# A nanobody against the sheet of an archaeal ketosteroid isomerase-related protein

The surface this nanobody covers is mostly β-sheet, with a few loop residues at its margins. It belongs to a ketosteroid isomerase-related protein from Archaea, and it mixes aliphatic and aromatic side chains with glutamates and arginines.

Target sequence: MDRTACVREYYRCLDADDYETLRSLLAPDFVQRRPDREFTGRDAFVSFMESERPVTDTTHELTTLCDAPMGIAAYGHVVAADGESLFEFIDVFRFDGDQITELETYA

Starting nanobody: QLQLVESGGGLVQAGGSLRLSCTASGSSKGMGWFRQGPGKEREFVAVIRFRDGATYYVDSVKGRFTISRDNAKNTLYLQMNSLKSEDTAVYYCAAFGASPKDARIYWGKGTRVTVSS

Modelled complex:
């Protein structure tokens, strides 16, 4: 699976609550950095997304995916079930082989 | 509050060049340029992440635009060459907060670029 397809699958998993597939996309030592917090380790991140997300019925609408030697940058916005745009985001993904090792989110 | 001041916009003929500047009042984790054309959604143009210097460009500007930064002046640049009418937009500088308490995307007020044929 190429990097662009991997990133699109990442967002599909979040939008579809497909946490089994989500785990398979992430390296065991995966780190996500967010504006207000950091998740260290794939298990901590997936557990949070599965059981602790305050808003679940949302869609990630991507405007731009940009490929670069070390990773992919994604720009888009998250919409609620009623179509309301909740916020814009920039995600920067890094890879080791075909797994995501790092995600830095700006929102 | 991080403040961003853009400059360098203007009217230019197709095929021409412009250099945009954005001076930031404080530290950030990275900066970038976005643009919004008439009646269009805001579009990602280029970003640079300061931690490792990684740069990302939307496909439509690759090879024509170059993002760079002068650390000493805390200033972001966008060199825009071989401009096309499709590049006409208001260009916004963006900066990403440097700490958890300053963790947001900051936007400049924009600088207008008009490319005439």
């Amino acid at each position: 699976m190429d990097r662009t397809a991997c990133v699109r699958e990442y967002y599909r998993c979040l939008d579809a609550d497909d946490y089994e597939t989500l785990r398979s996309l992430l390296a065991p030592d995966f780190v996500q950095r967010r504006p207000d917090r950091e998740f260290t380790g794939r298990d901590a991140f997936v557990s949070f997304m599965e059981s602790e997300r305050p808003v679940t019925d949302t869609t990630h609408e991507l405007t731009t995916l940009c490929d670069a030697p070390m990773g992919i940058a994604a720009y888009g916005h998250v919409v609620a079930a009623d179509g309301e745009s909740l916020f814009e985001f920039i995600d920067v993904f890094r890879f080791d082989g075909d797994q995501i090792t790092e995600l830095e989110t700006y929102a | 509050q991080l403040q961003l001041v853009e400059s360098g916009g203007g009217l230019v003929q197709a095929g021409g060049s412009l250099r945009l500047s954005c001076t930031a009042s404080g530290s950030s984790k990275g900066m970038g340029w976005f643009r919004q054309g008439p009646g269009k959604e805001r579009e990602f143009v280029a970003v640079i992440r300061f931690r490792d210097g990684a740069t990302y460009y939307v496909d439509s500007v690759k090879g024509r635009f170059t993002i760079s930064r002068d650390n000493a002046k805390n200033t972001l640049y966008l060199q825009m060459n071989s401009l096309k009418s499709e590049d006409t937009a208001v260009y916004y500088c963006a900066a990403f907060g440097a700490s958890p308490k300053d963790a947001r995307i900051y936007w400049g007020k924009g600088t207008r670029v008009t490319v005439s044929s």

Residues are numbered sequentially along each chain, without an antibody numbering scheme. Every structure here is a computed model, and every binding outcome is a prediction rather than a measurement.

At the start, binder F34, F44 and Y56 lie across the sheet, while binder F96 and I105 share target I90 and Y106. Binder R42, R49 and R51 pair with target glutamates, and binder D52 with target R94. Each variant is made from, and compared with, the best design so far, called the reference.

## Y56R

Y56R is predicted to bind much more weakly than the starting design. The binder's tyrosine spreads over target A68, G71, I72, A73 and V92, a largely nonpolar patch whose small residues leave room for a ring. With arginine, the model cannot place the nanobody reliably. A flexible, charged side chain probably suits this patch poorly, and Y56 stays.

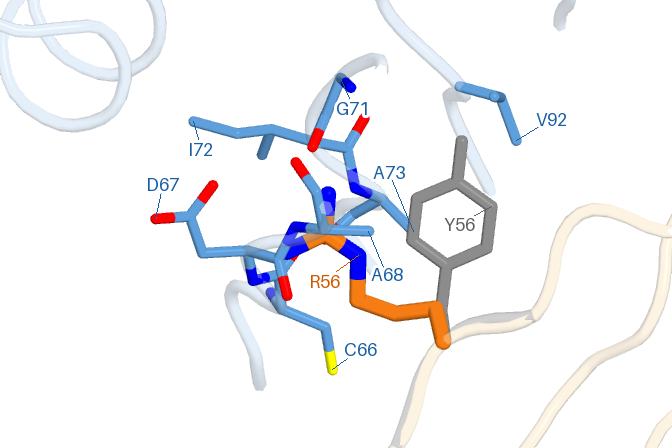
Y56R laid onto the earlier design's pose, with the old side chain in gray, the new one in orange and target residues, including A68, I72 and V92, in blue. Dashes in these pictures mark polar contacts in a single prediction; the text goes by what most predictions agree on, which may be fewer bonds.

## I105V

Shortening the side chain with I105V is expected to reduce affinity. The isoleucine rests against target I90 and Y106, whereas the valine variant has no dependable binding geometry. Valine is just one carbon smaller, which suggests that reach matters here. The reference keeps I105.

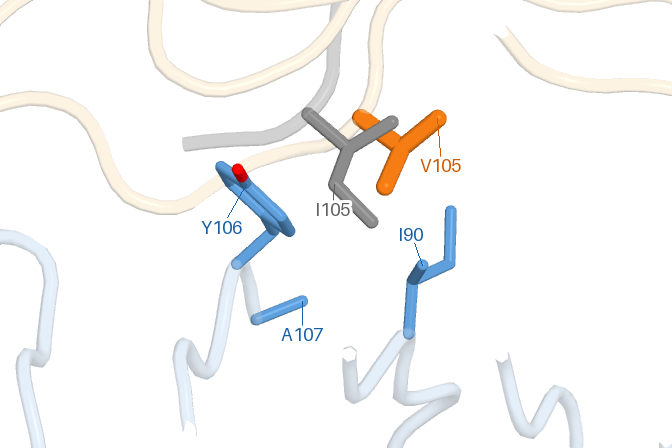
I105V beside target I90, Y106 and A107.

## F96M

F96M leaves predicted binding about the same. Methionine lies against target I90 and Y106 just as the phenylalanine does, so a long, pliable hydrophobic chain can apparently stand in for the ring. With no clear gain, F96 remains.

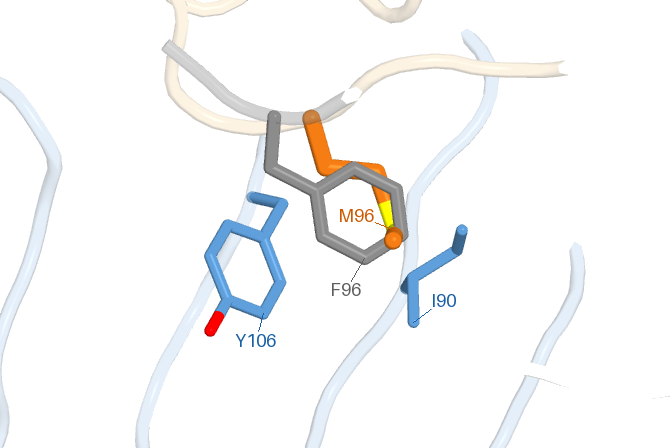
F96M with target I90 and Y106.

## F96A

The F96A variant scores below the reference. Its placement on the target is uncertain, so there are no new contacts to read. A methyl group presumably cannot fill the space that phenylalanine occupies against target I90 and Y106, and the substitution is dropped.

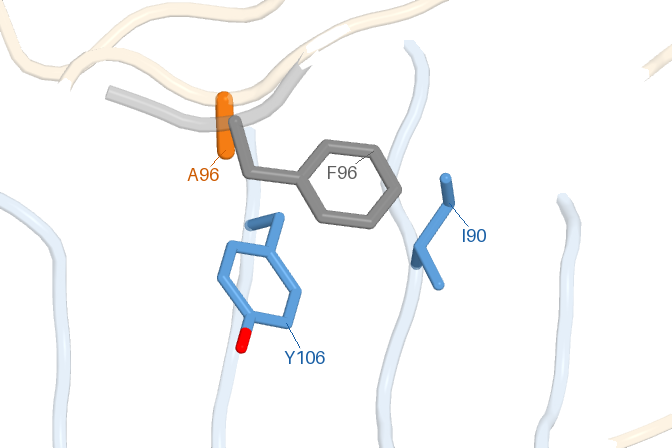
F96A next to target I90 and Y106.

## P100Q

P100Q makes no appreciable difference to predicted affinity. The binder's proline only grazes target P35, and glutamine brushes P35 and D36 in that same target loop. Neither side chain seems to contribute much at this edge, and P100 is retained.

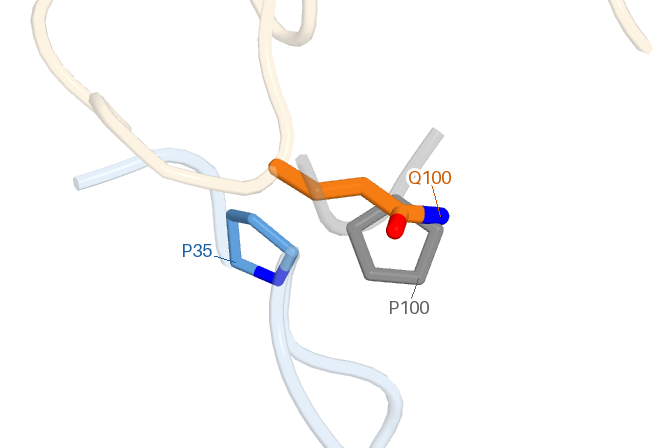
P100Q near target P35.

## F96P

F96P is predicted to destabilize the complex severely. The ring that meets target I90 and Y106 is gone, and no trustworthy arrangement of the two proteins emerges. Proline also removes a backbone hydrogen-bond donor and may distort the base of the nanobody's third hypervariable loop. The reference is unchanged.

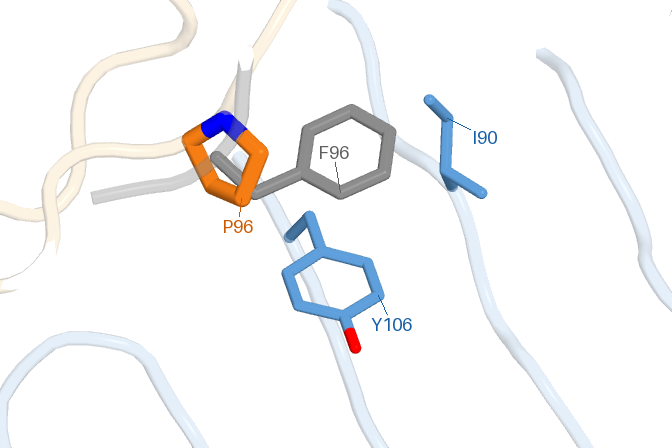
F96P laid onto the earlier design's pose, with target I90 and Y106.

## D52K

The charge reversal D52K is predicted to diminish binding. The binder's aspartate forms a salt bridge with target R94, and lysine would face that arginine with another positive charge. Repulsion is a reasonable inference, although the variant's docking is too uncertain to show it. D52 stays.

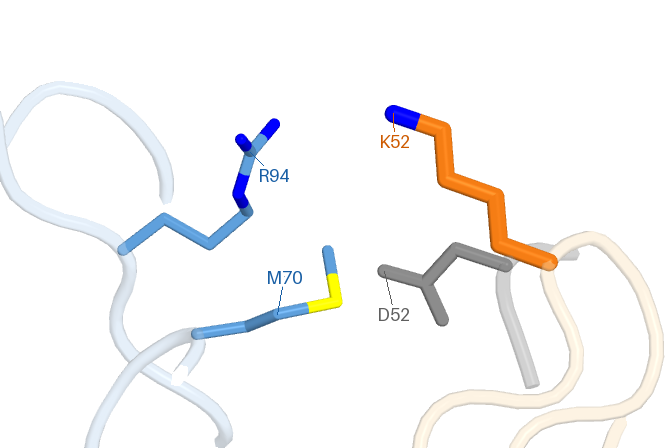
D52K with target M70 and R94.

## Y56H

With Y56H, the nanobody is predicted to bind more weakly. Tyrosine covers the target patch around A68, A73 and V92, but the histidine variant settles into no reliable position. Being aromatic is apparently not enough, perhaps because histidine is smaller and its ring more polar. Tyrosine is kept.

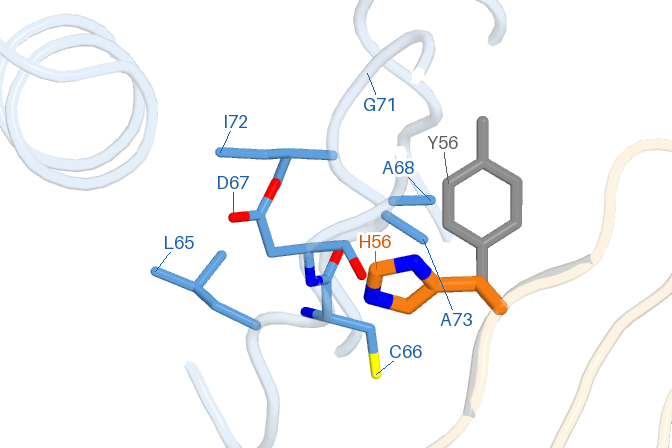
Y56H laid onto the earlier design's pose, near target C66, A68, I72 and A73.

## A98S

A98S scores about level with the reference. Neither alanine nor serine at this binder loop position keeps up a contact with the target, so the added hydroxyl has no evident partner there. It is not carried forward.

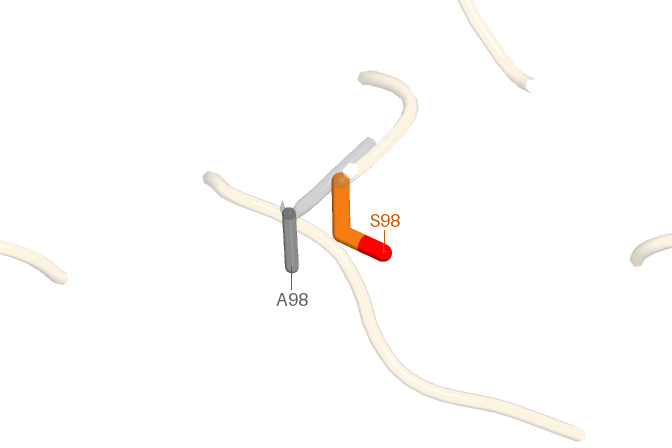
A98S, with no target residue close enough to be drawn.

## F96I

F96I is expected to reduce affinity. Phenylalanine's contacts with target I90 and Y106 give way to a poorly defined complex. Since methionine is tolerated, shape seems to count alongside hydrophobicity: isoleucine is shorter and branches next to the backbone. F96 stays in place.

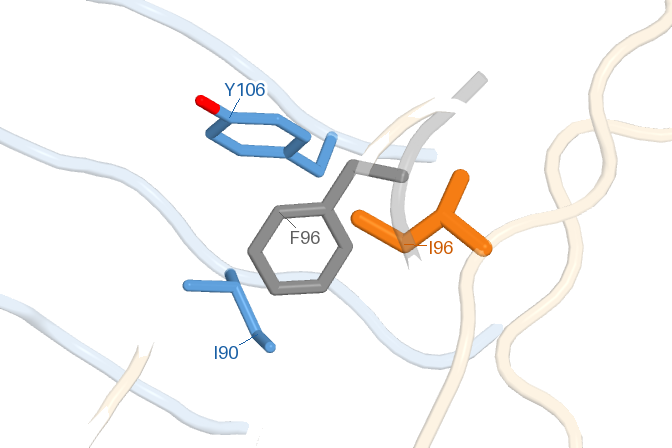
F96I alongside target I90 and Y106.

## Y56I

Y56I is predicted to destabilize the complex. Isoleucine still touches target A68, A73 and V92, but loses the tyrosine's contacts with G71 and I72. A compact branched side chain seems unable to cover the patch as a broad ring does, so the reference stands.

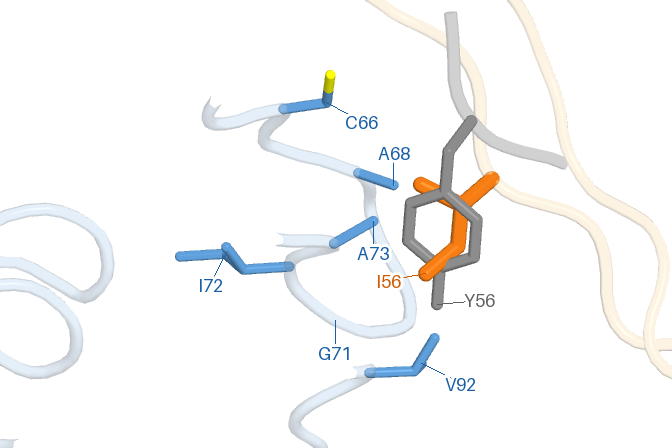
Y56I among target A68, G71, I72, A73 and V92.

## Y56L

The Y56L variant scores far below the reference and is set aside. It cannot be positioned with confidence, and losing the tyrosine's flat contact across target G71, I72 and A73 is a plausible cause. The contacts do not explain why leucine fares worse than isoleucine.

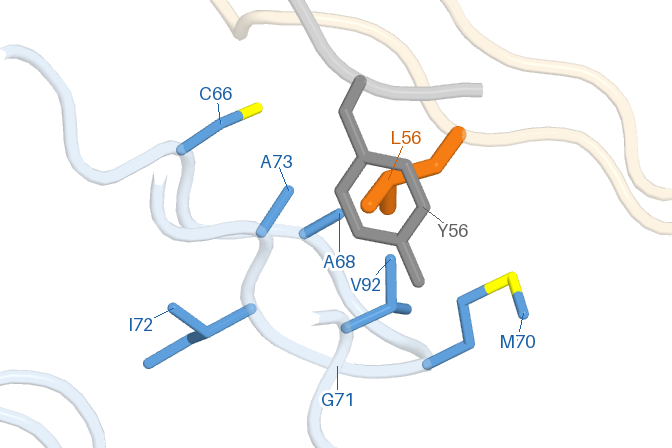
Y56L with target A68, M70, G71, I72, A73 and V92.

## F96N

F96N is predicted to diminish binding sharply. A small polar amide replaces the ring facing target I90 and Y106, and the model finds no convincing complex. Asparagine would both lose nonpolar contact and be costly to bury, which may be why it fares worse than alanine. F96 is retained.

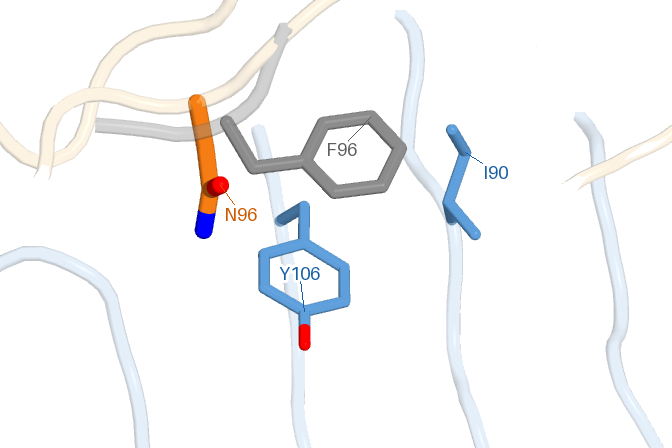
F96N laid onto the earlier design's pose, beside target I90 and Y106.

## A54S

A54S is predicted to bind much more tightly, and it becomes the reference. The binder's alanine only skims target R94, whereas serine sits against M70 in a target loop. Elsewhere, binder R51 gains a packing contact with target R33. The hydroxyl may help this binder loop seat more closely, though such modest contact changes do not fully account for so large an effect.

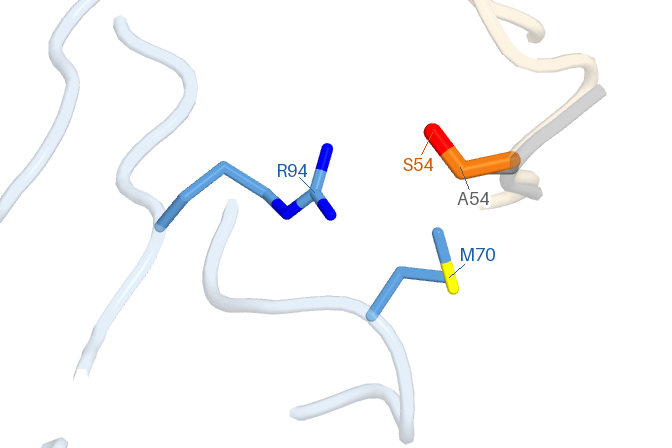
A54S near target M70 and R94.

## D52Q

Made on the A54S background, D52Q is expected to reduce affinity greatly. Neutral glutamine cannot keep the aspartate's salt bridge to target R94, and the binding geometry becomes uncertain. Together with D52K, this points to a need for the negative charge, although the contacts do not say why glutamine carries so heavy a penalty. D52 is kept.

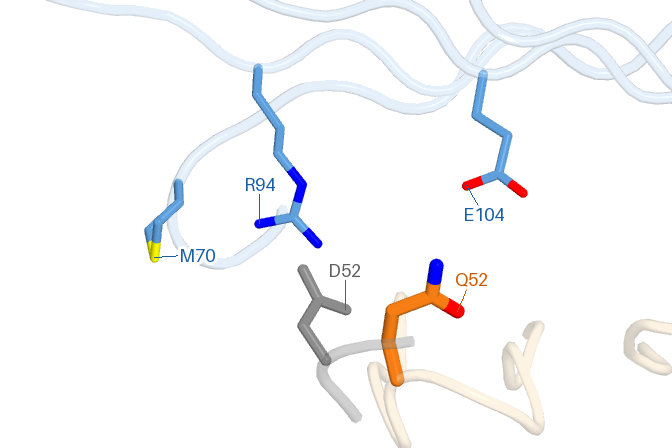
D52Q with target M70, R94 and E104.

## R51D

R51D is predicted to bind more weakly than the reference. The binder's arginine lies against target R33, despite their like charges, and forms a salt bridge with target E104. Aspartate makes no lasting target contact, probably because it is short and shares the glutamate's charge. Binder K29 picks up a salt bridge to target E104, apparently without making up the loss, so R51 stays.

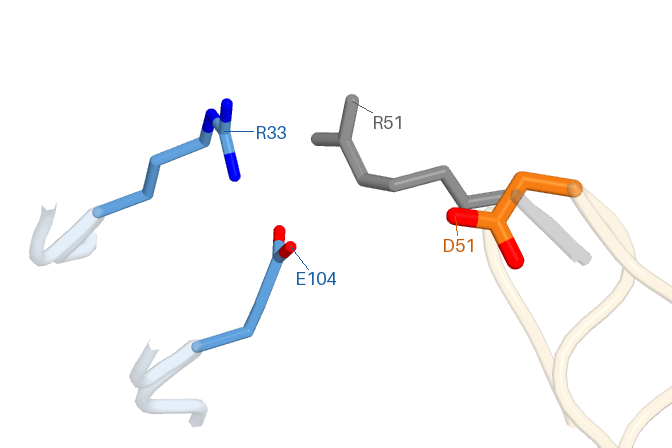
R51D beside target R33 and E104.

## R49I

R49I is predicted to boost binding, and it joins A54S in the reference. The binder's arginine pairs with target E104 but also sits close to the positive charge of target R94. Isoleucine gives up that salt bridge and makes a nonpolar contact with target V92.

Binder S54 and Y56 both gain hydrogen bonds to target R94, which suggests that removing the neighboring positive charge lets it settle against the nanobody. These gains seem to outweigh the other changes: binder R51 now lies near the like charge of target R94, and binder I105 loses contact with target Y106.

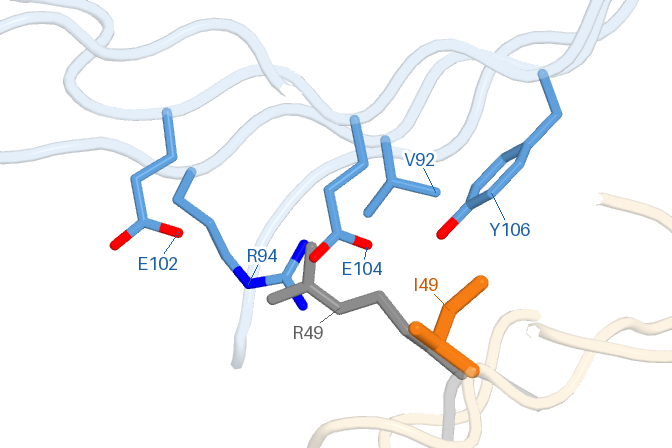
R49I with target V92, R94, E102, E104 and Y106.

## The design with R49I and A54S

The best design overall carries R49I and A54S, and is predicted to bind much more tightly than the starting nanobody.

Final sequence: QLQLVESGGGLVQAGGSLRLSCTASGSSKGMGWFRQGPGKEREFVAVIIFRDGSTYYVDSVKGRFTISRDNAKNTLYLQMNSLKSEDTAVYYCAAFGASPKDARIYWGKGTRVTVSS

Its interface is modeled with confidence. Among the positions never varied, binder F34 meets target Y75, binder F44 covers target T64, C66 and Y75, and binder R42 pairs with target E88. Binder K29 leans on target Y106, binder A103 touches target A107, and binder K62 hydrogen-bonds to the backbone of target D67.

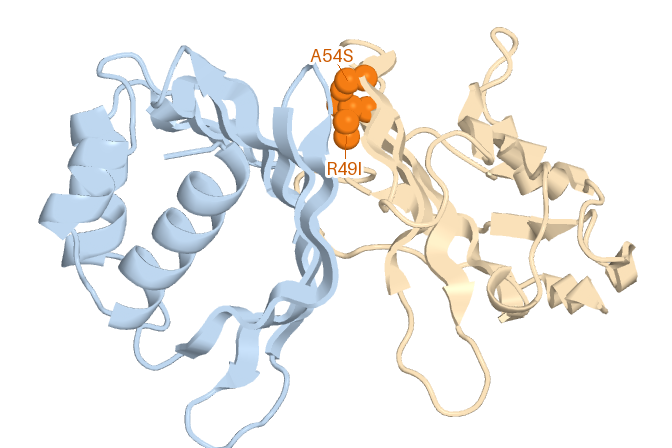
The whole final complex, with the target in pale blue, the binder in pale orange and the side chains changed by R49I and A54S as orange spheres.

## What this target wants from a binder

The predictions favor broad hydrophobic coverage of the sheet. At binder position 56, tyrosine suits the target patch of A68, G71, I72, A73 and V92 better than arginine, histidine, isoleucine or leucine. Against target I90 and Y106, binder position 96 calls for phenylalanine or methionine, and nearby position 105 does better with isoleucine than with valine.

Around target R94, the models prefer a binder with aspartate at 52 for the salt bridge, serine at 54 for a hydrogen bond and contact with target M70, and isoleucine at 49 to meet target V92. Arginine at binder position 51, which pairs with target E102 and E104 in the final design, is favored over aspartate despite the target arginines close by.

The changes to avoid, on these predictions, are replacing the tyrosine at 56, putting a short, polar or β-branched residue or proline at 96, removing the negative charge at 52 and reversing the charge at 51. Binder positions 98 and 100 make little or no contact and appear indifferent to the substitutions tried.